# Fitting a nanobody to a helical face of a Spo0A homolog

A patch of aromatic and aliphatic side chains bordered by charges sets a binder two tasks: it must cover the nonpolar surface closely, and it must leave the charged groups either paired or in water. The site studied here, a largely helical surface of the Stage 0 sporulation protein A homolog from Pseudobacteroides, posed this problem to a 123-residue nanobody. All structures and binding outcomes below were computed, and none was measured.

Target sequence: MYSIILISNDNFGNSLKKELRKRKFKMFFSSKPKPGLDKAKTKRPDILIINYVFKGSFMLFDMIKEIRSDSTLKNSLVFILSENKDEFDKVLAIELGADEYMVKPVDINQILFKLKCLLRYKKNILH

Starting nanobody: QVQLVESGGGLVQAGGSLRLSCAASGFTSSRSFMGWYRQAPGKEREFVAAIRLSSGITYYADSVKGRFTISRDNAKNTVYLQMNSLKPEDTAVYYCAVYEPGTVSRRSMNFYWGQGTQVTVSS

Structure prediction before any mutation:
């Protein structure tokens, strides 16, 4: 059973949480980035989903950098849901270590499909 | 130590053109991007254009597509921003940036800024 922390403070996040529970994911939740990251370091989720509106793109980039430099989270999957359609911000987020970046509006089924693809890829990497 | 020197800003009438230059030194990663951000008074710094140094692939903000062109001269470690069909809304301080993303470990990222050059577009 894969575990997910969802960092989100909107109704789309609430709908997404409900759908992920139906798909047998173990769910953790936070409405704010910093408490969310603190919880993630304790719970060690397989996936972080970040559905949060930052004041600027650099706050998101700093969060991704923190995740990738943390010894407990550096290998977790990072899934970004953003209202920012700027293509370069997407490219930078991926270069920083996000595994997926989707621009809202987005269908929950598209999110579920991408999650399954990323988890299959992670499962197939042997160590 | 990455150092960035912008030039080419100034005052221009709407519909006019300017060319910005940014000379860079002190970085070595082929995965680096160079580009331009801008900041108008009372607004947050926003993306304008970028180019990946290894591939030459370019990116533009929607607000400048078709009017601005980013290019590079790898021999001089310099990027250029050709700004055509300028509008009063393009008035801002333009910052050159180098983005050196994480490599193997993704542990560190360095984003370096120039001092900025003022672009003022009068109507």
């Amino acid at each position: 059973m894969y575990s997910i922390i969802l960092i989100s403070n909107d109704n789309f996040g609430n709908s997404l949480k409900k759908e992920l529970r139906k798909r047998k994911f173990k769910m953790f939740f936070s409405s704010k980035p910093k408490p969310g990251l603190d919880k993630a370091k304790t719970k060690r989720p397989d996936i972080l989903i970040i559905n949060y509106v930052f004041k600027g793109s650099f706050m998101l980039f700093d969060m991704i950098k923190e995740i990738r430099s943390d010894s407990t989270l550096k290998n977790s999957l990072v899934f970004i849901l953003s209202e920012n359609k700027d293509e370069f911000d997407k490219v930078l987020a991926i270069e920083l270590g996000a595994d997926e970046y989707m621009v809202k509006p987005v269908d929950i089924n598209q999110i579920l499909f991408k999650l399954k693809c990323l988890l299959r890829y992670k499962k197939n990497i042997l160590h | 130590q990455v150092q960035l020197v912008e030039s080419g800003g100034g005052l221009v009438q709407a519909g006019g053109s300017l060319r910005l230059s940014c000379a860079a030194s002190g970085f070595t990663s082929s995965r680096s991007f160079m580009g331009w951000y801008r900041q108008a008074p009372g607004k947050e710094r926003e993306f304008v254009a970028a180019i990946r140094l290894s591939s030459g692939i370019t990116y533009y903000a929607d607000s400048v597509k078709g009017r601005f062109t980013i290019s590079r001269d790898n021999a001089k470690n310099t990027v250029y921003l050709q700004m055509n069909s300028l509008k009063p809304e393009d008035t801002a301080v333009y910052y050159c940036a180098v983005y050196e993303p994480g490599t193997v470990s993704r542990r560190s990222m360095n984003f370096y800024w120039g001092q900025g050059t003022q672009v003022t577009v009068s109507s």

Residues are numbered sequentially along each chain, not by an antibody convention. In the starting model, binder Phe33, Phe47, Ala50 and Tyr59 gathered around target Phe88, while binder Tyr37, Phe111 and Trp113 met target Phe58. Binder Arg31 and Arg52 formed salt bridges with target Glu95. A script chose the mutations, and each mutant was built from and compared with the best design so far, called the incumbent.

## 1. Phe33Ser/Tyr99Trp/Phe111Leu

With Phe33Ser/Tyr99Trp/Phe111Leu, the binder was predicted to grip the target far worse. In the incumbent, Phe33 of CDR1 lay against target Phe88, Val91, Leu92 and Glu95. In CDR3, Tyr99 covered target Leu92 and Leu96, and Phe111 covered target Phe58 and Leu92. The mutant could not be placed reliably, so lost aromatic surface and crowding by tryptophan remained only possible causes.

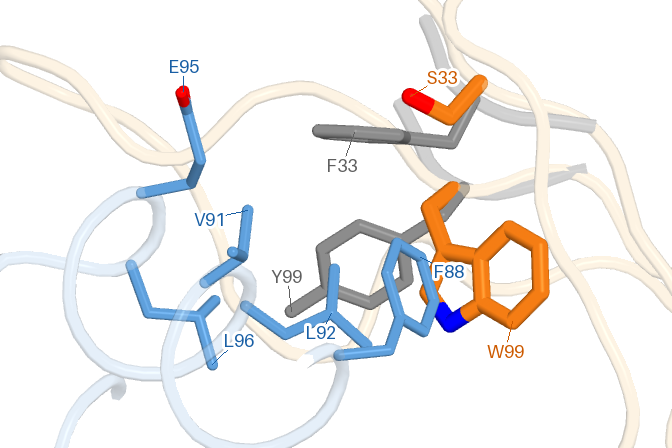
Phe33Ser/Tyr99Trp laid onto the incumbent's pose, with old side chains gray, new ones orange, and target Phe88, Val91, Leu92, Glu95 and Leu96 blue. Throughout, dashed lines are the polar contacts of just the one model drawn; only those that persist from model to model count as bonds in the text.

## 2. Phe33Tyr/Tyr99Ile/Arg106Leu

Predicted binding after Phe33Tyr/Tyr99Ile/Arg106Leu remained comparable, and the incumbent stayed. Binder Tyr33 still covered target Phe88 and Val91 and hydrogen-bonded to Glu95, while Ile99 met target Phe88 and Leu92. Leu106 gave up the arginine's contact with target Gly97.

The nanobody also shifted, breaking the backbone hydrogen bond from its Met109 to target Lys65. Like charges approached each other, binder Asp62 nearing target Asp86 and binder Arg107 nearing target Arg68. Gains and costs may have cancelled.

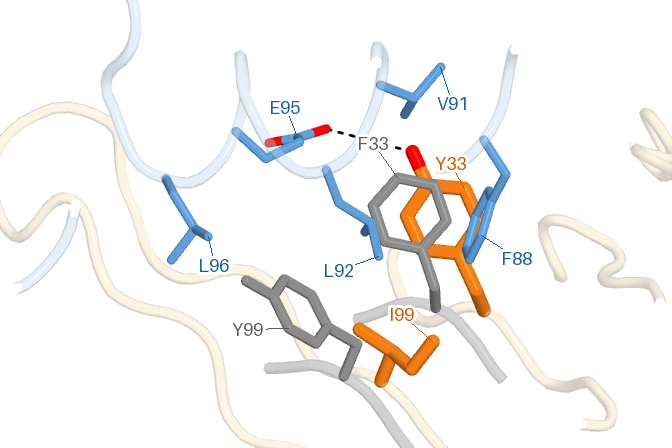
Phe33Tyr/Tyr99Ile beside target Phe88, Val91, Leu92, Glu95 and Leu96.

## 3. Phe33Ser/Tyr59His/Arg106Gly

For modelled binding, Phe33Ser/Tyr59His/Arg106Gly was very harmful. Binder Tyr59, in CDR2, had rested on target Glu87, Phe88 and Val91, sharing the last two with binder Phe33. No dependable complex emerged. Smaller, more polar side chains plausibly left this patch poorly covered, and glycine may also have loosened CDR3.

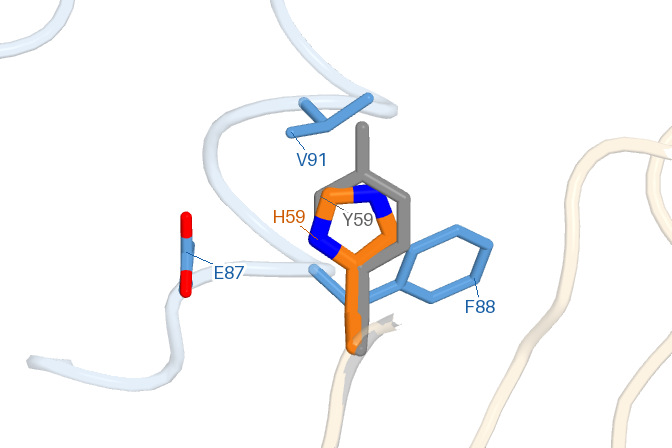
Tyr59His overlaid on the incumbent's pose, with target Glu87, Phe88 and Val91.

## 4. Ala50Leu/Tyr59Phe/Arg106Tyr

The computed outcome of Ala50Leu/Tyr59Phe/Arg106Tyr for engagement of the target was a large loss. The methyl group of binder Ala50 had sat directly against target Phe88, where leucine may not have fitted. The mutant's orientation was uncertain, however, and neither the missing hydroxyl at 59 nor the new ring at 106 could be excluded as a cause.

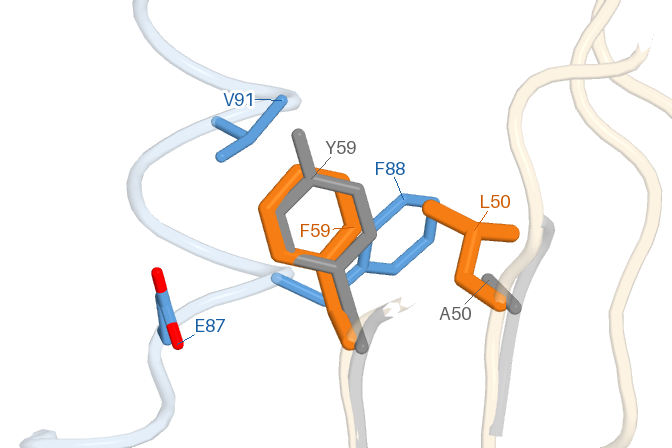
Ala50Leu/Tyr59Phe superimposed on the incumbent's pose, near target Glu87, Phe88 and Val91.

## 5. Phe33Trp/Tyr59Phe/Tyr99Lys

Mutant Phe33Trp/Tyr59Phe/Tyr99Lys behaved in the prediction as a severely compromised binder, with no well-defined placement. Lysine brought a charge to a position that had faced target Leu92 and Leu96, and burying an unpaired charge is costly. Tryptophan may additionally have been too bulky beside target Phe88 and Val91.

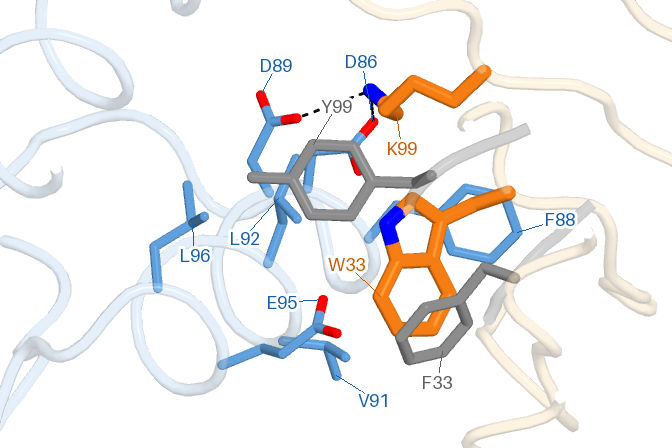
Phe33Trp/Tyr99Lys among target residues including Phe88, Val91, Leu92 and Leu96.

## 6. Arg52Asn/Tyr59Leu

The predicted affinity conferred by Arg52Asn/Tyr59Leu trailed far behind that of the incumbent. Short, neutral asparagine could not reproduce the salt bridge from binder Arg52 to target Glu95, and leucine lacked the flat ring that had lain on target Glu87, Phe88 and Val91. Either loss could have mattered, but the mutant's contacts were unresolved.

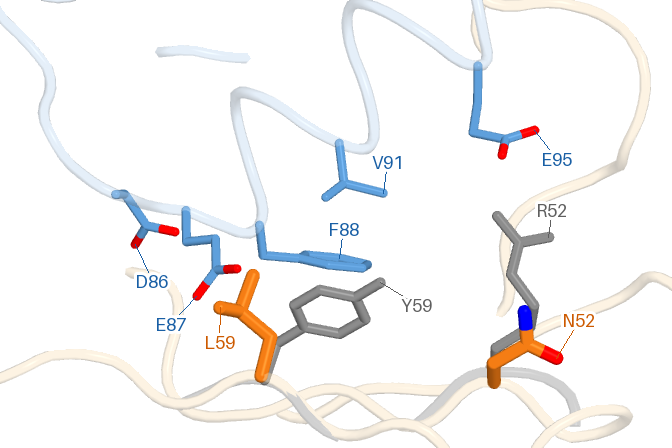
Arg52Asn/Tyr59Leu laid onto the incumbent's pose, with target Asp86, Glu87, Phe88, Val91 and Glu95.

## 7. Ala50Ile/Tyr99Thr

With Ala50Ile/Tyr99Thr, the binder was expected to hold the target much more weakly, and it found no convincing orientation. As in mutant 4, a larger side chain replaced the alanine next to target Phe88, which suggested crowding. Threonine also offered target Leu92 and Leu96 far less surface than tyrosine had.

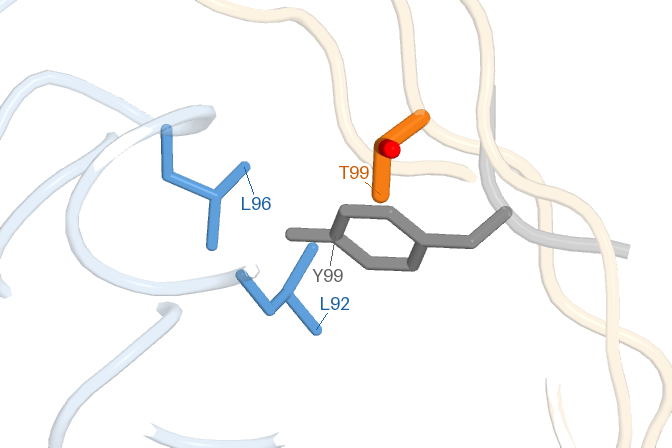
Tyr99Thr beside target Leu92 and Leu96.

## 8. Tyr99Phe/Met109Leu/Phe111Tyr

Modelled binding after Tyr99Phe/Met109Leu/Phe111Tyr improved, and this mutant became the incumbent. Without its hydroxyl, the ring at binder position 99 kept target Leu92 and exchanged Leu96 for Phe58 and Phe88, nonpolar neighbours well suited to phenylalanine. Leu109 lay against target Glu95 and Leu96, though without the earlier backbone hydrogen bond to Lys65.

Binder Tyr111 left target Leu92, kept Phe58 and reached Phe61, Lys65 and Leu96. It also hydrogen-bonded to the side chain and backbone of target Asp62. Fuller coverage by CDR3 probably explained the gain, but no single mutation could be credited.

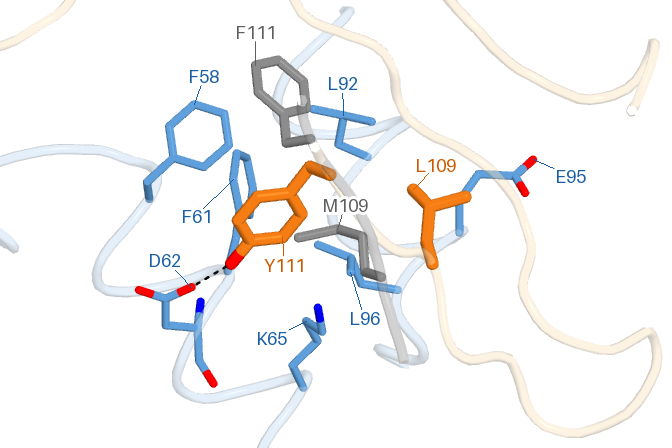
Met109Leu/Phe111Tyr with target residues including Phe58, Phe61, Asp62, Lys65 and Leu96.

## 9. Thr28Asp/Glu100Asp/Leu109Met

For predicted binding, Thr28Asp/Glu100Asp/Leu109Met was inconsequential, and the mutations were not kept. Binder positions 28 and 100 made no lasting contact before or after. Met109 retained target Leu96 and traded contact with Glu95 for the backbone hydrogen bond to Lys65. Methionine and leucine thus seemed roughly interchangeable, pointing to positions 99 and 111 as the likelier sources of the previous gain.

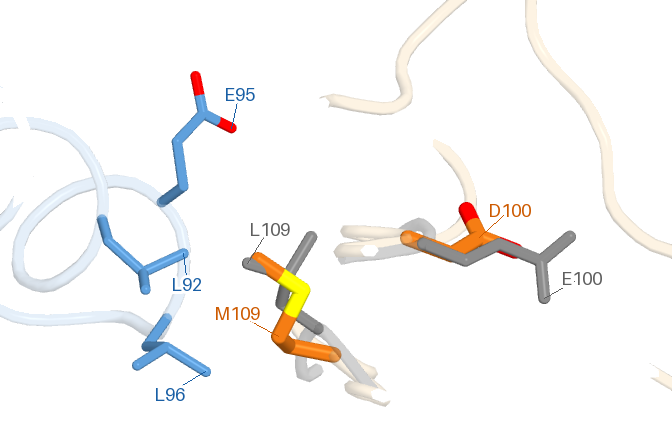
Glu100Asp/Leu109Met with target Leu92, Glu95 and Leu96.

## 10. Arg107Asp/Tyr111Arg

The modelled outcome of Arg107Asp/Tyr111Arg was a heavy loss of engagement, leaving no trustworthy structure. Binder Arg107 had touched target Glu95, which an aspartate might repel. At 111, a flexible cation replaced a ring lodged among target Phe58, Phe61 and Leu96, and it may have been further disfavored by target Lys65.

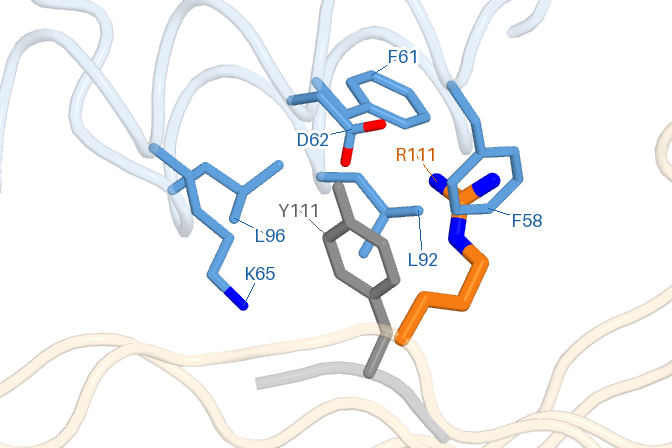
Tyr111Arg overlaid on the incumbent's pose, near target Phe58, Phe61, Asp62, Lys65 and Leu96.

## 11. Leu109Ala/Tyr111His

Mutant Leu109Ala/Tyr111His was predicted to be a much poorer binder. Both original side chains had touched target Leu96. Alanine removed most of one, and histidine made the other smaller and more polar. Although the new contacts could not be established, the result suggested that this region needed substantial nonpolar surface.

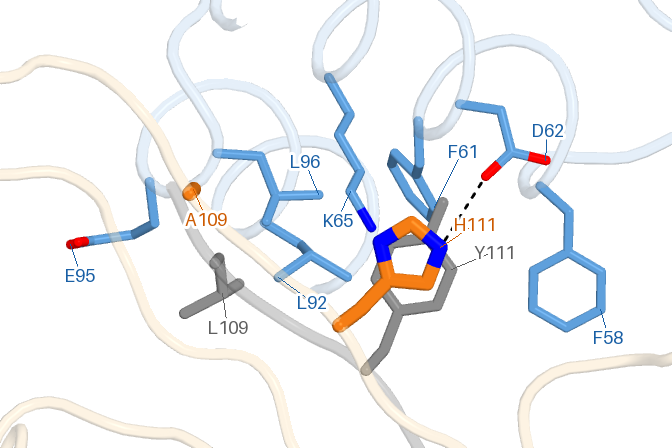
Leu109Ala/Tyr111His with target residues including Phe58, Phe61, Glu95 and Leu96.

## 12. Arg106Phe/Leu109Arg/Tyr111His

The computed affinity conferred by Arg106Phe/Leu109Arg/Tyr111His fell far below that of the incumbent. Binder Arg106 had by then formed a salt bridge with target Asp99, although it lay close to target Arg68. Phenylalanine could not preserve that pairing, and the other mutations made the residues facing target Leu96 more polar. With the binding geometry undetermined, all three remained suspects.

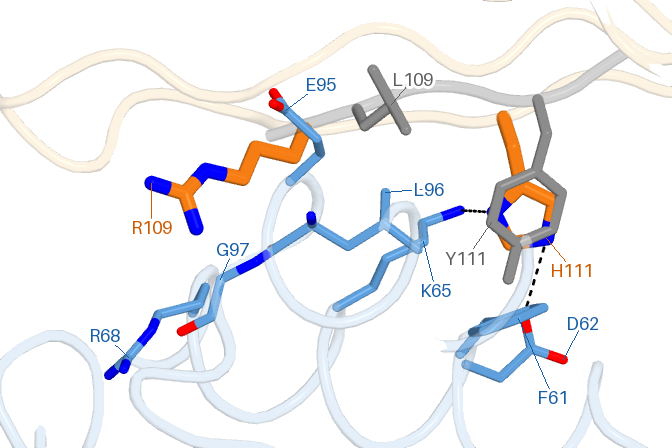
Leu109Arg/Tyr111His with target residues including Phe61, Lys65, Arg68 and Leu96.

## 13. Ser105Arg/Tyr111Trp

With Ser105Arg/Tyr111Trp, the binder was predicted to grip the target far better, and both mutations passed into the new incumbent. Trp111 kept the contacts with target Phe58, Phe61, Lys65 and Leu96 but surrendered the hydrogen bonds to Asp62. Binder Phe33 and Leu109 both gained contact with target Leu92.

The broad indole ring probably filled this nonpolar site well enough to outweigh the lost polar bonds. Arg105 had no persistent partner on the target, although an indirect contribution could not be ruled out.

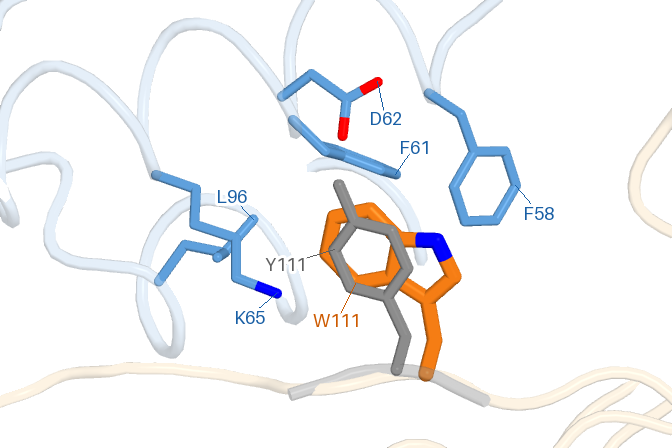
Tyr111Trp beside target Phe58, Phe61, Asp62, Lys65 and Leu96.

## 14. Arg107Ser/Leu109Met/Trp111Tyr

Predicted binding after Arg107Ser/Leu109Met/Trp111Tyr deteriorated sharply. In the incumbent, Arg107 formed a salt bridge with target Asp99 and hydrogen-bonded to the backbone of target Gly97 and Ala98, despite the nearby target Arg68. Serine merely grazed target Leu96.

Binder Tyr111 regained a hydrogen bond to target Asp62 but lost Phe61, and binder Phe33 parted from target Leu92. Since Met109 still covered target Leu92 and Leu96 and had been tolerated in mutant 9, the other two mutations were the likelier causes.

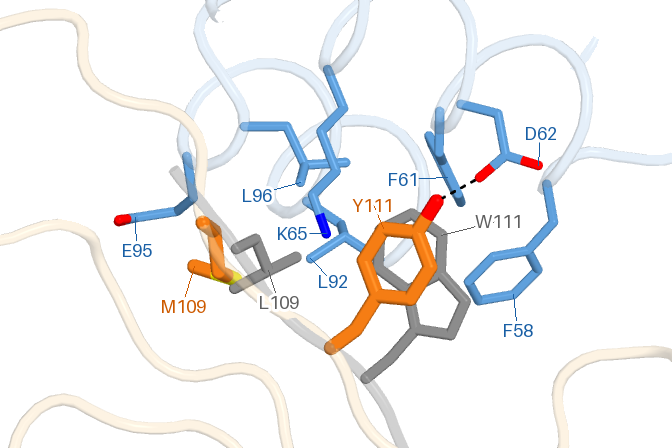
Leu109Met/Trp111Tyr with target residues including Phe58, Phe61, Asp62, Leu92 and Leu96.

## 15. Phe33Trp/Ala50Lys/Tyr59Phe

For computed binding, Phe33Trp/Ala50Lys/Tyr59Phe was severely harmful, and no credible arrangement was found. All three binder positions had touched target Phe88. Added bulk at 33 and a long, charged chain at 50 plausibly disrupted the fit around that ring, in keeping with the earlier enlargements at these positions.

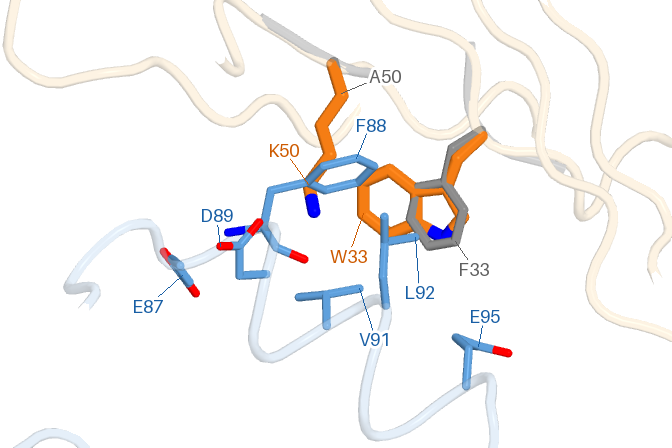
Phe33Trp/Ala50Lys superimposed on the incumbent's pose, near target Phe88, Val91, Leu92 and Glu95.

## 16. Phe99Leu/Leu109Gly

The predicted outcome of Phe99Leu/Leu109Gly was a large loss of binding. Leu99 kept target Phe88 and Leu92 but no longer reached Phe58, while Gly109 only brushed target Lys65 and Leu96. Packing also lapsed between binder Phe33 and target Leu92, and between binder Arg107 and target Gly97. A new hydrogen bond joining the backbones of binder Gly102 and target Glu95 apparently could not compensate.

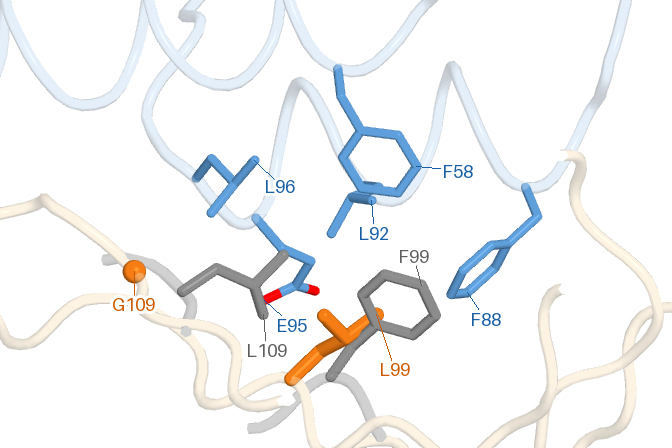
Phe99Leu/Leu109Gly beside target Phe58, Phe88, Leu92, Glu95 and Leu96.

## 17. Tyr59Trp/Ser108His/Leu109Trp

Mutant Tyr59Trp/Ser108His/Leu109Trp behaved as a compromised binder in the model. Trp59 kept the tyrosine's partners, and His108 lost only faint contacts with target Glu95 and Leu96. Trp109 gained a hydrogen bond to the backbone of target Glu95 but left Leu92, and the salt bridge from binder Arg107 to target Asp99 disappeared. The bulkier residues may have displaced this stretch of CDR3.

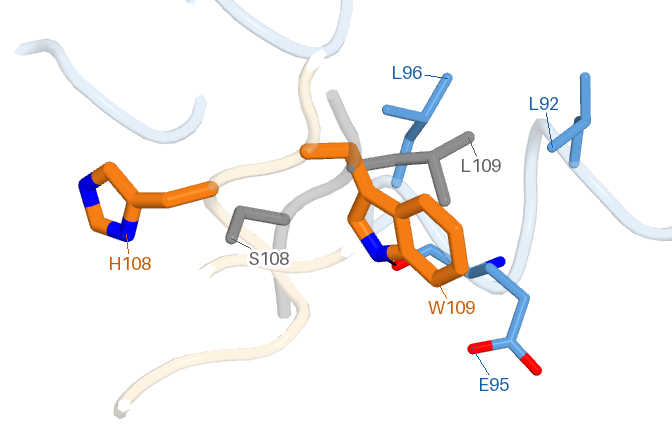
Ser108His/Leu109Trp with target Leu92, Glu95 and Leu96.

## 18. Asn110Gln/Trp111Val

The expected affinity conferred by Asn110Gln/Trp111Val trailed that of the incumbent by a wide margin. Binder Asn110 had hydrogen-bonded to target Lys65, and Trp111 had spanned target Phe58, Phe61, Lys65 and Leu96. Neither replacement held on to the target. Valine was presumably too short, and glutamine's extra methylene may have misplaced its amide.

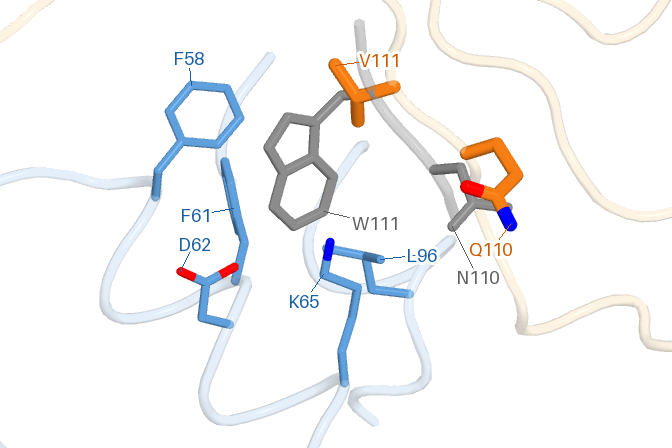
Asn110Gln/Trp111Val with target Phe58, Phe61, Asp62, Lys65 and Leu96.

## What the target asks of a binder

The best design was mutant 13, which carried Tyr99Phe/Ser105Arg/Met109Leu/Phe111Trp relative to the starting nanobody and was predicted to bind far better than it.

Final sequence: QVQLVESGGGLVQAGGSLRLSCAASGFTSSRSFMGWYRQAPGKEREFVAAIRLSSGITYYADSVKGRFTISRDNAKNTVYLQMNSLKPEDTAVYYCAVFEPGTVRRRSLNWYWGQGTQVTVSS

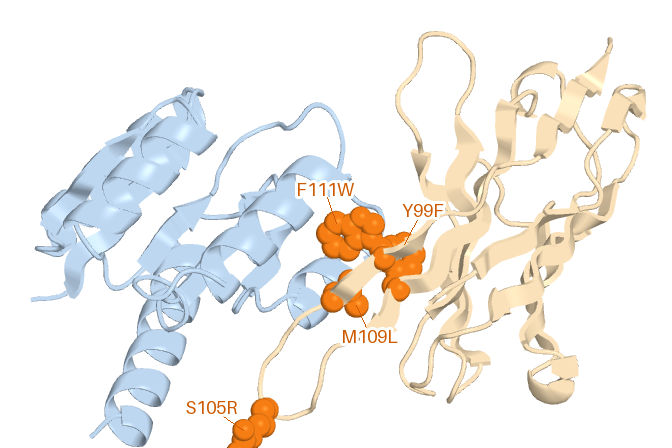
The final complex, with the target pale blue, the binder pale orange and side chains that differ from the start as orange spheres.

The predictions favored continuous nonpolar coverage of target Phe58, Phe61, Phe88, Val91, Leu92 and Leu96. In CDR3, this meant tryptophan at 111, phenylalanine at 99 and a medium-sized hydrophobic residue, leucine or methionine, at 109. Around target Phe88, it meant binder Phe33 (possibly tyrosine), Tyr59 and a small Ala50. The framework aromatics Tyr37, Phe47 and Trp113 completed the cover.

At the charged border, the favored design paired binder Arg52 with target Glu95, binder Arg107 with target Asp99, and binder Asn110 with target Lys65. Extra hydrogen bonds did not appear to make up for lost packing.

The predictions disfavored mutants that enlarged binder position 50, placed serine or tryptophan at 33, put small or charged residues at 99, 109 or 111, or removed Arg52 or Arg107. Because every mutant combined several mutations, these preferences for individual positions remain inferences.